# Fitting an antibody to an ACB domain

How can an antibody cover a surface that mixes greasy and charged side chains? This site on an ACB domain-containing protein from Flavobacteriia combines helices bearing methionine, aromatic rings and lysine with loops rich in acidic and polar groups. Burying nonpolar surface is generally favorable, but polar groups that lose their water need new partners.

Target sequence: MSDDSLLKERFNKAVKLALEMDTLPPDIMLEFYAYYKQATKGDDFSFNANQEQDLRSSFKYNAWMQLRGISPKKAQKEYIKLVEKYTNQKIS

Starting antibody Fv: VH: QVQLVQSGAEVKKPGSSVKVSCKASGYTFKYYAMNWVRQAPGQGLEYLGIIDLYNGATNYNEKFKGRVTITADKSTSTAYMELSSLRSEDTAVYYCARAKISAVPMKDEIDVWGQGTMVTVSS VL: DVVMTQSPLSLPVTLGQPASISCRSSQSLVDDDDITLLYWFQQRPGQSPRRLIYQGSYRDSGVPDRFSGSGSGTDFTLKISRVEAEDVGVYYCMQGIQLPRTFGQGTKLEIK

Co-folded model of the target and the binder:
């Protein structure tokens, strides 16, 4: 088992745990979104889907773009930290 | 303990308006969204629209062409749906439906429904 | 608008037997975040709808594990492994990719 494999497994656990969270203030939710996108897509900002419609779409893409240059691995670690902070749980 | 309690049944004449209330409890009202959905007798579910309770943004189904207005009062944790220029085909049960907004996908996801409000439109 | 098509519309089932409900969308329900925005609701007779499945395959809290959701892109299935009497009702799929949200026509599950 590699360090990358363990990190990815912890990231996947964090994603599942976050689905159970209550809705938080929008600035906090945007931080979760931005790190999730950087963790999964990196700087690939060209894949904005015009097929989607939601009430908060303009803010989420700006939040993601502010993480430009952060590696996907670093973003995975930051996402895990956010989930641990707001669920008060440790993800091993 | 999340609960959505709607106002009582209404009987209305064609051309009038109805305003249905939906009182929420058991959660932080202003962080969520509220949808409105109706069901004509013996029929399926039809989406009316949504309000984001944090910023007040709304989106309405174009089928209703400006007849629907969705509002909220954060101080009473109550959402409202008003349907104007009523027709007999507007006879339906009207539901409010809370939507959780998860960090991903950062979209409203209906999770809890009110008990429904029967609105009957007849002359 | 995204068109949601359910089949069958009427589903008589013997108690204890499996049931399967199909839902097809007119476009992919996978969003830019790789999340499947497909939801299943149960409406028991005389009641308001109750969510069973969110994001294609996650069961809501308190939903028995005999319910499962699966599918890809535009084709989705709700399965009940062993139908019980309390499962009688109408089942709806809903898409979350576009506004307005749209529902399938409903599948009425009955015990025969």
């Amino acid at each position: 088992m590699s360090d990358d494999s363990l990190l990815k497994e912890r990231f996947n656990k964090a994603v599942k745990l976050a689905l159970e969270m209550d809705t938080l203030p929008p600035d906090i939710m945007l931080e979760f979104y931005a790190y999730y996108k950087q963790a999964t897509k990196g700087d690939d900002f060209s894949f904005n889907a015009n097929q989607e419609q939601d009430l908060r779409s303009s803010f989420k893409y700006n939040a993601w773009m502010q993480l430009r240059g952060i590696s996907p691995k670093k973003a995975q670690k930051e996402y895990i930290k956010l989930v641990e902070k707001y669920t008060n749980q440790k993800i091993s | 303990q999340v609960q959505l309690v709607q106002s009582g049944a209404e009987v209305k004449k064609p051309g009038s308006s109805v305003k249905v209330s939906c009182k929420a409890s058991g959660y932080t009202f202003k962080y969520y969204a509220m949808n409105w959905v109706r069901q004509a007798p013996g029929q399926g579910l039809e989406y009316l629209g949504i309000i984001d309770l944090y910023n007040g943004a709304t989106n309405y189904n174009e089928k209703f062409k400006g007849r629907v207005t969705i509002t909220a009062d954060k101080s009473t944790s109550t959402a409202y749906m008003e349907l104007s220029s009523l027709r007999s085909e507007d006879t339906a049960v009207y539901y409010c439906a809370r939507a959780k907004i998860s960090a991903v996908p950062m979209k409203d996801e209906i999770d809890v429904w009110g008990q429904g409000t029967m609105v009957t439109v007849s002359s | 608008d995204v068109v949601m098509t359910q089949s069958p519309l009427s589903l008589p089932v013997t108690l204890g037997q499996p049931a399967s409900i199909s839902c097809r969308s007119s476009q992919s329900l996978v969003d830019d975040d790789d999340i499947t925005l497909l939801y299943w609701f149960q409406q028991r007779p005389g009641q308001s709808p109750r969510r069973l499945i969110y994001q294609g395959s996650y069961r809501d809290s308190g939903v028995p594990d005999r319910f499962s959701g699966s599918g890809s892109g535009t084709d989705f299935t709700l399965k009940i492994s062993r139908v019980e009497a309390e499962d009688v009702g109408v089942y709806y799929c809903m898409q979350g990719i576009q506004l307005p949200r749209t529902f399938g026509q409903g599948t009425k599950l009955e015990i025969k």

All structures here are computer models, and every effect on binding is predicted from them rather than measured. Antibody residues are marked HC (heavy chain) or LC (light chain), and unmarked residues belong to the target. Numbering is sequential along each chain. Each candidate is built on and compared with the working design, the best so far.

## HC A33F

Problem: What happens to binding in the HC A33F candidate?

Solution: It is predicted to rise. In CDR-H1, HC Ala33 has no stable target contact, whereas phenylalanine rests against Leu55 and Arg56. Nearby, HC Ile101 shifts from Arg56 to Thr23 and Met29. The ring probably fills space that a methyl group cannot reach. This change enters the working design.

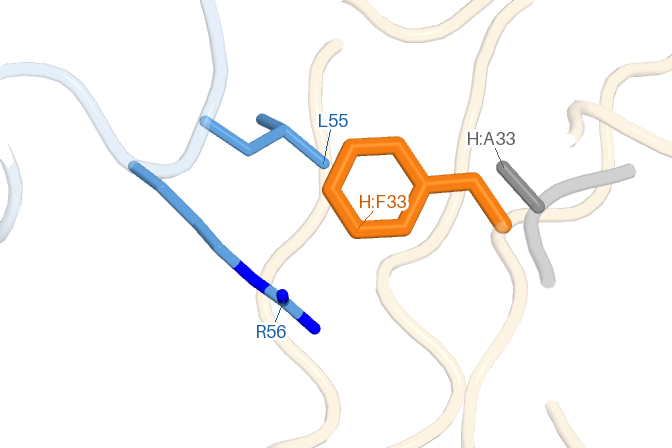
HC A33F, with the old side chain gray, the new one orange, and target Leu55 and Arg56 blue. These views use one predicted model apiece and draw its polar contacts as dashes; the text counts only contacts that most of the models share.

## HC I51Y and HC K100Y

Problem: Suppose we introduce HC I51Y and HC K100Y. How does binding respond?

Solution: Predicted binding decreases, so neither is kept. HC Lys100 in CDR-H3 hydrogen-bonds to the backbone of Leu19 and Met21, while tyrosine only grazes Thr23. HC position 51 hardly meets Leu55 with either side chain. The lost bonds are a plausible cause, though the changes are not separated.

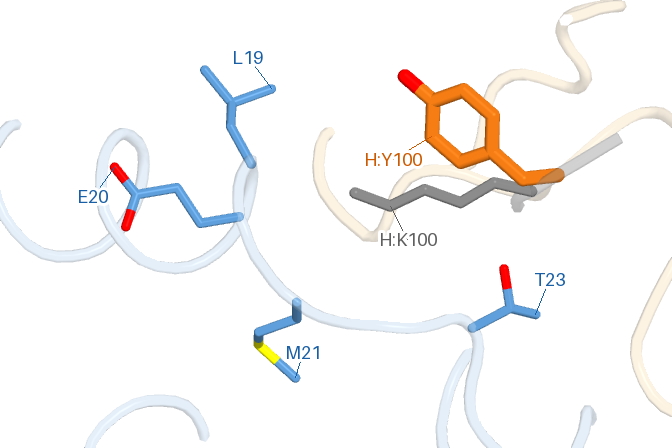
HC K100Y beside target Leu19, Met21 and Thr23.

## HC D108N

Problem: True or false: HC D108N would outperform the working design.

Solution: False, it is predicted to underperform and is dropped. Asparagine in CDR-H3 lies against Asp54 and removes a close pairing of negative charges. That would ordinarily help, so these contacts do not explain the result.

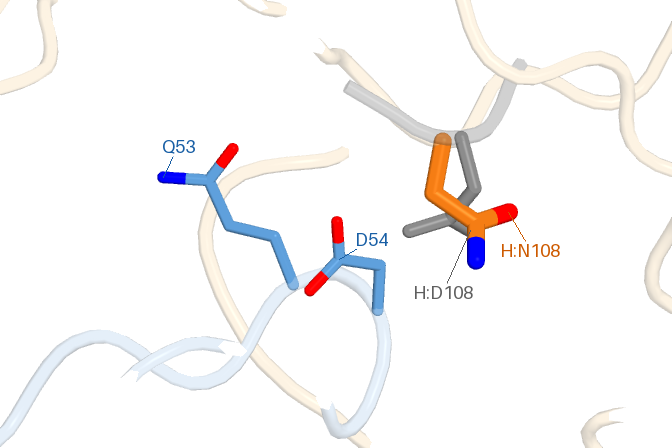
HC D108N near target Gln53 and Asp54.

## LC Q55L

Problem: What does LC Q55L do to binding?

Solution: Binding is expected to stay put. Both side chains at this CDR-L2 position merely brush Leu19, so leucine probably buries little extra surface. Glutamine stays.

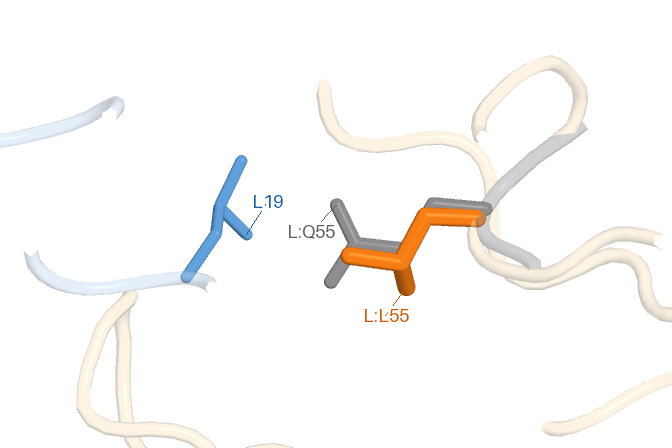
LC Q55L beside target Leu19.

## HC Y31E and LC Y58M

Problem: If we introduce HC Y31E and LC Y58M, what happens to binding?

Solution: Computed binding decreases, and both tyrosines stay. HC Glu31 still meets Leu24 and Pro25, but offers a charge where a ring lay against nonpolar groups. In CDR-L2, LC Met58 loses the tyrosine's contact with Leu19. Either change could be responsible.

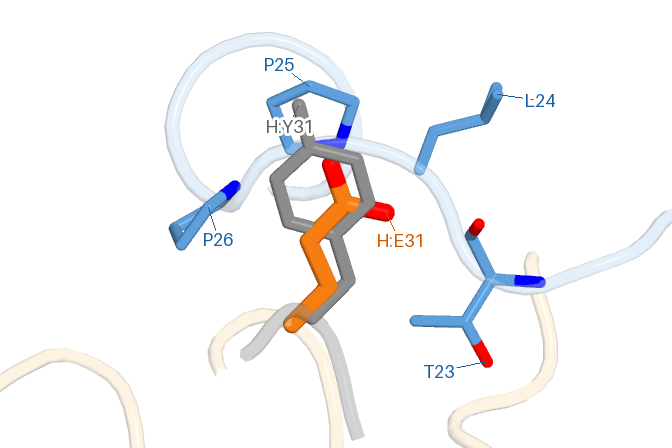
HC Y31E with target Thr23, Leu24, Pro25 and Pro26.

## HC A103P and HC P105Q

Problem: True or false: HC A103P with HC P105Q would beat the working design.

Solution: False, the prediction is roughly a tie, and neither is adopted. In CDR-H3, HC Pro103 keeps alanine's contact with Ala18 and adds Met21, Met29 and Phe32. HC Gln105, replacing a loosely engaged proline, hydrogen-bonds to Tyr36 and, through its backbone, to Lys60. However, LC contacts with Tyr36 and Leu19 disappear, perhaps cancelling the gains.

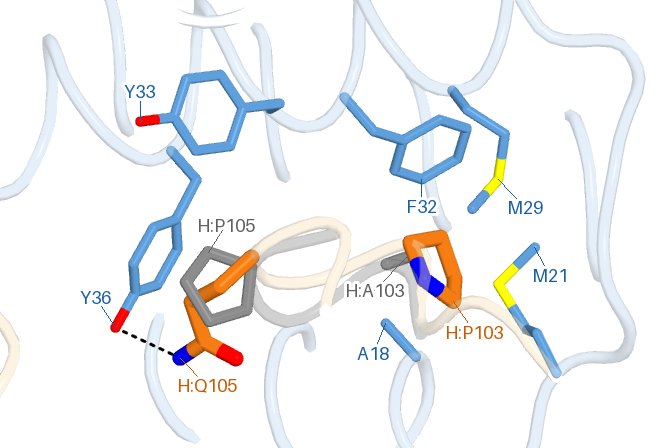
HC A103P and HC P105Q among target Ala18, Met21, Met29, Phe32 and Tyr36.

## LC D33S

Problem: What happens to binding with LC D33S?

Solution: It is predicted to hold steady, and aspartate stays. Serine in CDR-L1 gives up a salt bridge to Lys37 and most contact with Tyr36, while the backbone of LC Asp32 gains a hydrogen bond to Lys37. That may compensate, or the bridge may be worth little.

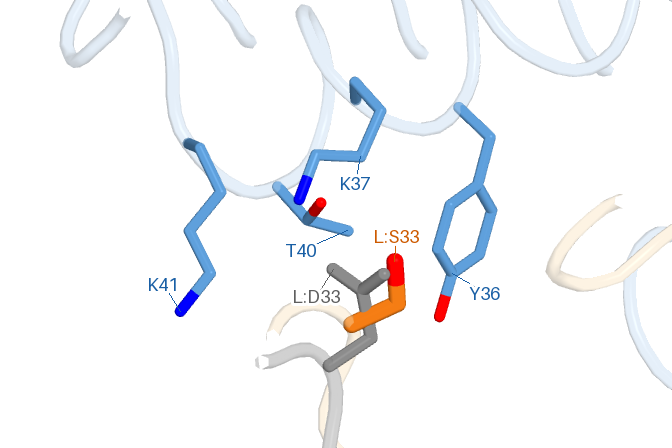
LC D33S near target Tyr36 and Lys37.

## HC Y54W

Problem: Suppose we make HC Y54W. Does binding move?

Solution: Modelled binding stays about level, so tyrosine remains. Either ring in CDR-H2 sits against Pro26, suggesting that tyrosine already covers what this small side chain offers.

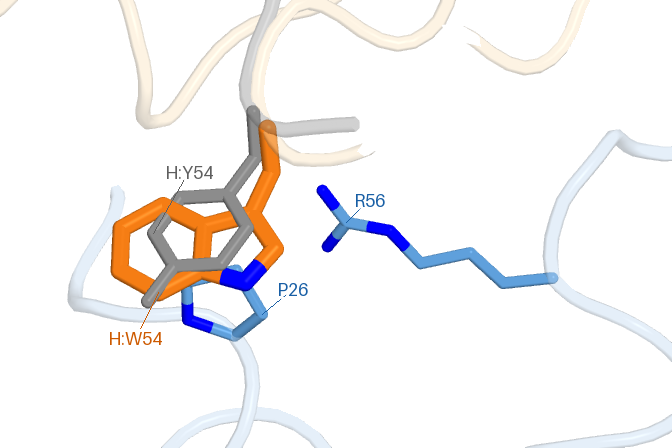
HC Y54W with target Pro26 and Arg56.

## HC Y32R and HC K107R

Problem: True or false: HC Y32R with HC K107R would bind better than the working design.

Solution: False, the pair is predicted to bind worse and is set aside. HC Arg32 still hydrogen-bonds to Thr23, though no longer to its backbone, and adds a salt bridge to Asp22. HC Arg107 reaches Asp54 but, like lysine, sits near positive Lys60. Meanwhile HC Ile101 loses Met29 and HC Val104 loses Val15, so the polar gains may not repay the lost nonpolar packing.

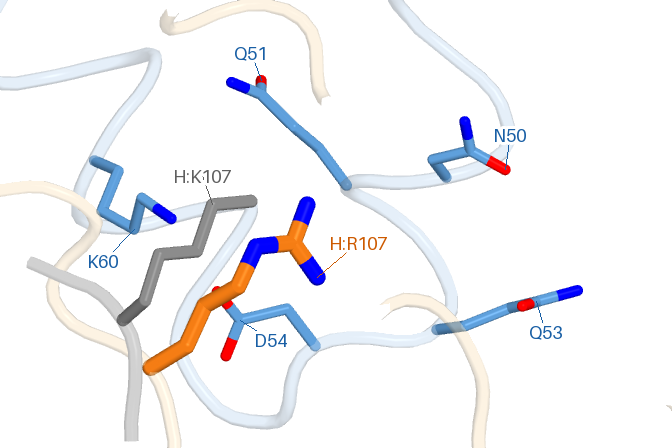
HC K107R near target Asp54 and Lys60.

## HC Y32Q

Problem: What happens to binding in the HC Y32Q candidate?

Solution: It is expected to fall, so tyrosine stays. HC Tyr32 lies against Thr23 and hydrogen-bonds to its backbone. Glutamine also touches and bonds to Thr23, but without that backbone link. The rigid ring may place its polar group more favorably than a flexible chain can.

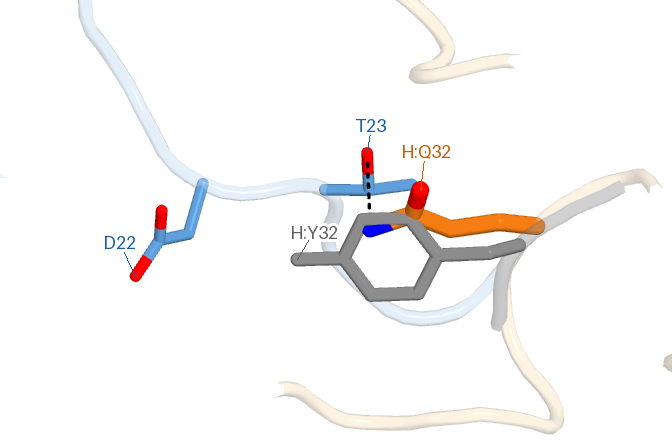
HC Y32Q beside target Asp22 and Thr23.

## HC N55Y and HC P105G

Problem: We introduce HC N55Y and HC P105G. What happens to binding?

Solution: Predicted binding increases, and both join the working design. In CDR-H2, HC Asn55 only skims Phe59, whereas tyrosine nestles against Pro26, Arg56 and Phe59. HC Gly105 removes proline's constraint and gains a backbone hydrogen bond to Lys60. That bond also appears with HC Gln105 in a tied candidate, which hints that the new ring matters, but neither change is tested alone.

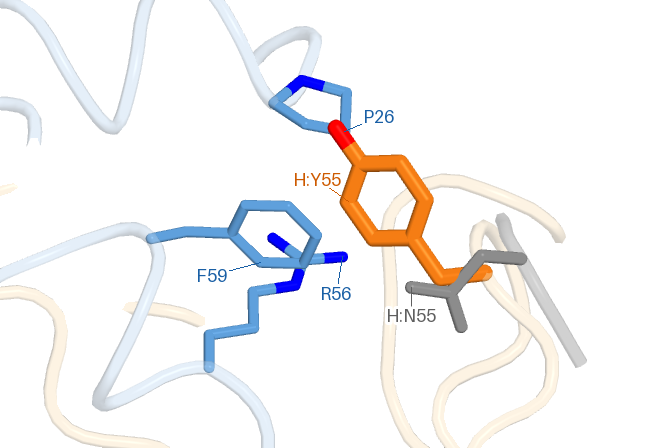
HC N55Y with target Pro26, Arg56 and Phe59.

## HC Y32S and HC Y54T

Problem: True or false: HC Y32S with HC Y54T would outperform the working design.

Solution: False, it is computed to underperform and is discarded. HC Ser32 loses tyrosine's hold on Thr23, while HC Thr54 keeps the Pro26 contact and adds a hydrogen bond to Arg56. Given the HC Y32Q result, serine is the likelier cause.

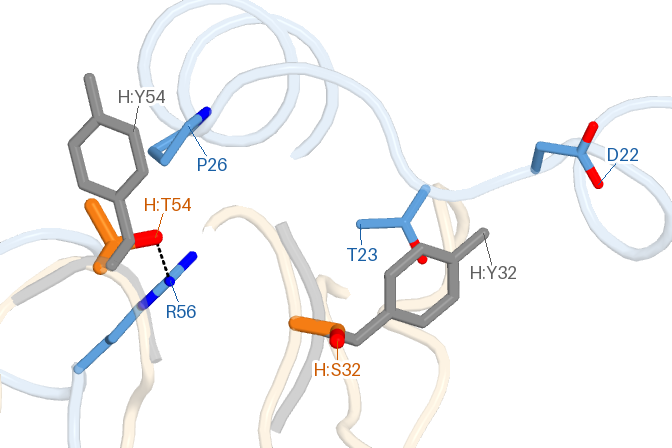
HC Y32S and HC Y54T near target Asp22, Thr23, Pro26 and Arg56.

## HC Y55Q and HC S102I

Problem: What do HC Y55Q and HC S102I do to binding?

Solution: It is predicted to drop, so neither is kept. HC Gln55 trades the ring's contacts with Pro26, Arg56 and Phe59 for a hydrogen bond to the Leu55 backbone. HC position 102 scarcely reaches Leu19 and Met29 either way. This supports a role for the ring, although HC Lys107 also loses its salt bridge to Glu52.

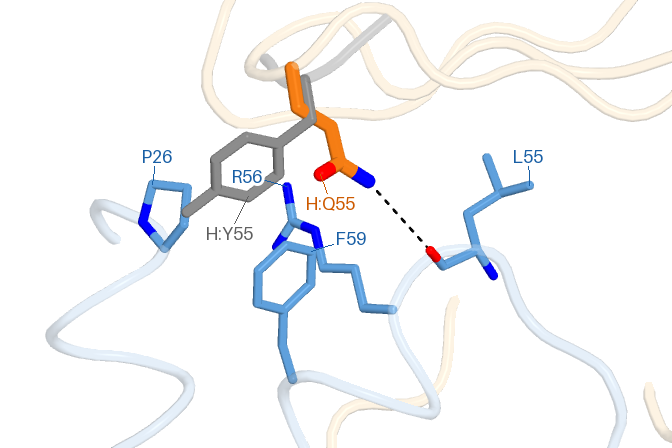
HC Y55Q with target Pro26, Leu55, Arg56 and Phe59.

## HC D52Y and HC M106Y

Problem: Suppose we combine HC D52Y and HC M106Y. How does binding respond?

Solution: Predicted binding falls sharply, and the pair is rejected. HC Tyr52 touches Asp54 but forfeits aspartate's salt bridge to Arg56, which pairs with HC Asp108 instead. HC Tyr106 keeps methionine's neighbors (Met29, Leu30, Tyr33, Arg56 and Lys60), but its backbone hydrogen bond moves from Lys60 to Arg56. Other HC contacts with Leu55 and Pro26 vanish, suggesting that one or both bulky rings distort the fit.

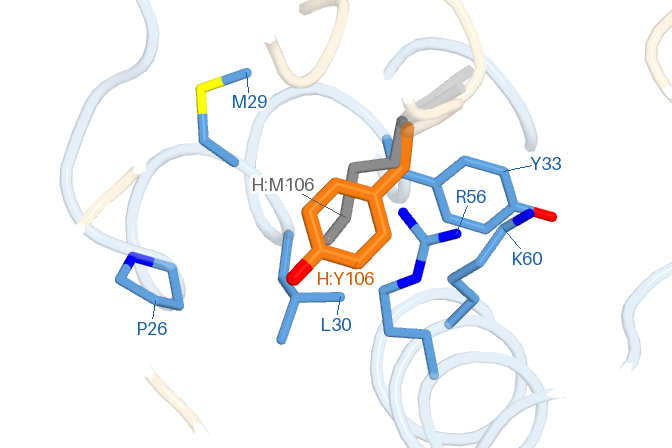
HC M106Y among target Met29, Leu30, Tyr33, Arg56 and Lys60.

## HC I101Y

Problem: True or false: HC I101Y would beat the working design.

Solution: False, it is predicted to bind far worse, and isoleucine stays. Tyrosine preserves this CDR-H3 position's contacts with Thr23 and Met29 and adds Arg56. Crowding is possible, but the contacts do not account for so large a loss.

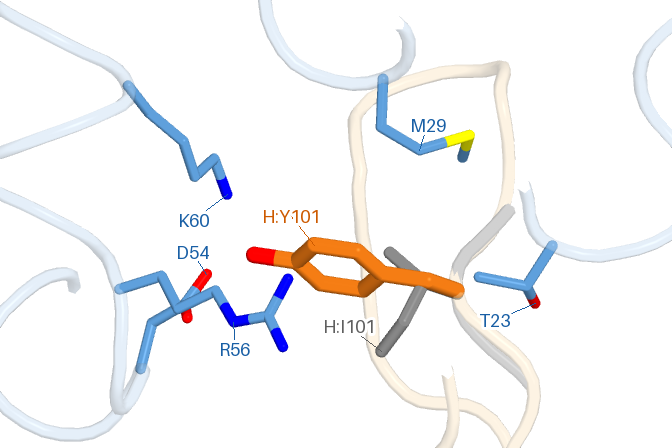
HC I101Y with target Thr23, Met29 and Arg56.

## The resulting design

The best design carries HC A33F, HC N55Y and HC P105G. It is predicted to bind far better than the starting antibody, and its interface is modelled with confidence.

Final sequence: VH: QVQLVQSGAEVKKPGSSVKVSCKASGYTFKYYFMNWVRQAPGQGLEYLGIIDLYYGATNYNEKFKGRVTITADKSTSTAYMELSSLRSEDTAVYYCARAKISAVGMKDEIDVWGQGTMVTVSS VL: DVVMTQSPLSLPVTLGQPASISCRSSQSLVDDDDITLLYWFQQRPGQSPRRLIYQGSYRDSGVPDRFSGSGSGTDFTLKISRVEAEDVGVYYCMQGIQLPRTFGQGTKLEIK

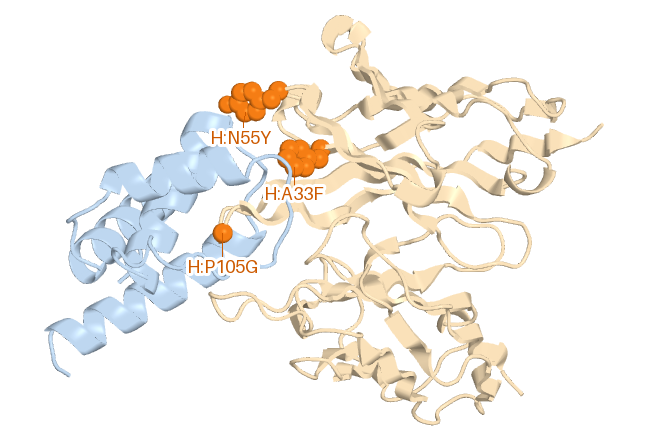
The final complex, with the target pale blue, the antibody pale orange, and HC A33F, HC N55Y and HC P105G as orange spheres.

## What this target wants

The predictions favor aromatic rings where small side chains fall short of the target: HC Phe33 against Leu55 and Arg56, and HC Tyr55 against Pro26, Arg56 and Phe59, the latter in company with HC Gly105.

They also favor keeping HC Tyr32 on Thr23 and aliphatic HC Ile101 on Thr23 and Met29. Paired changes suggest, less firmly, a hydrogen-bond donor with the reach of HC Lys100, acidic HC Asp52 facing Arg56, and flexible, nonpolar HC Met106 among the helices. HC position 54 accepts either ring tried, and LC positions 33 and 55 each tolerate the substitution tested.

The models argue against putting tyrosine at already engaged positions such as HC 101, removing the ring at HC 32, or swapping HC Asp108 for asparagine. Extra contacts alone do not ensure better predicted binding, especially when existing packing is lost in exchange.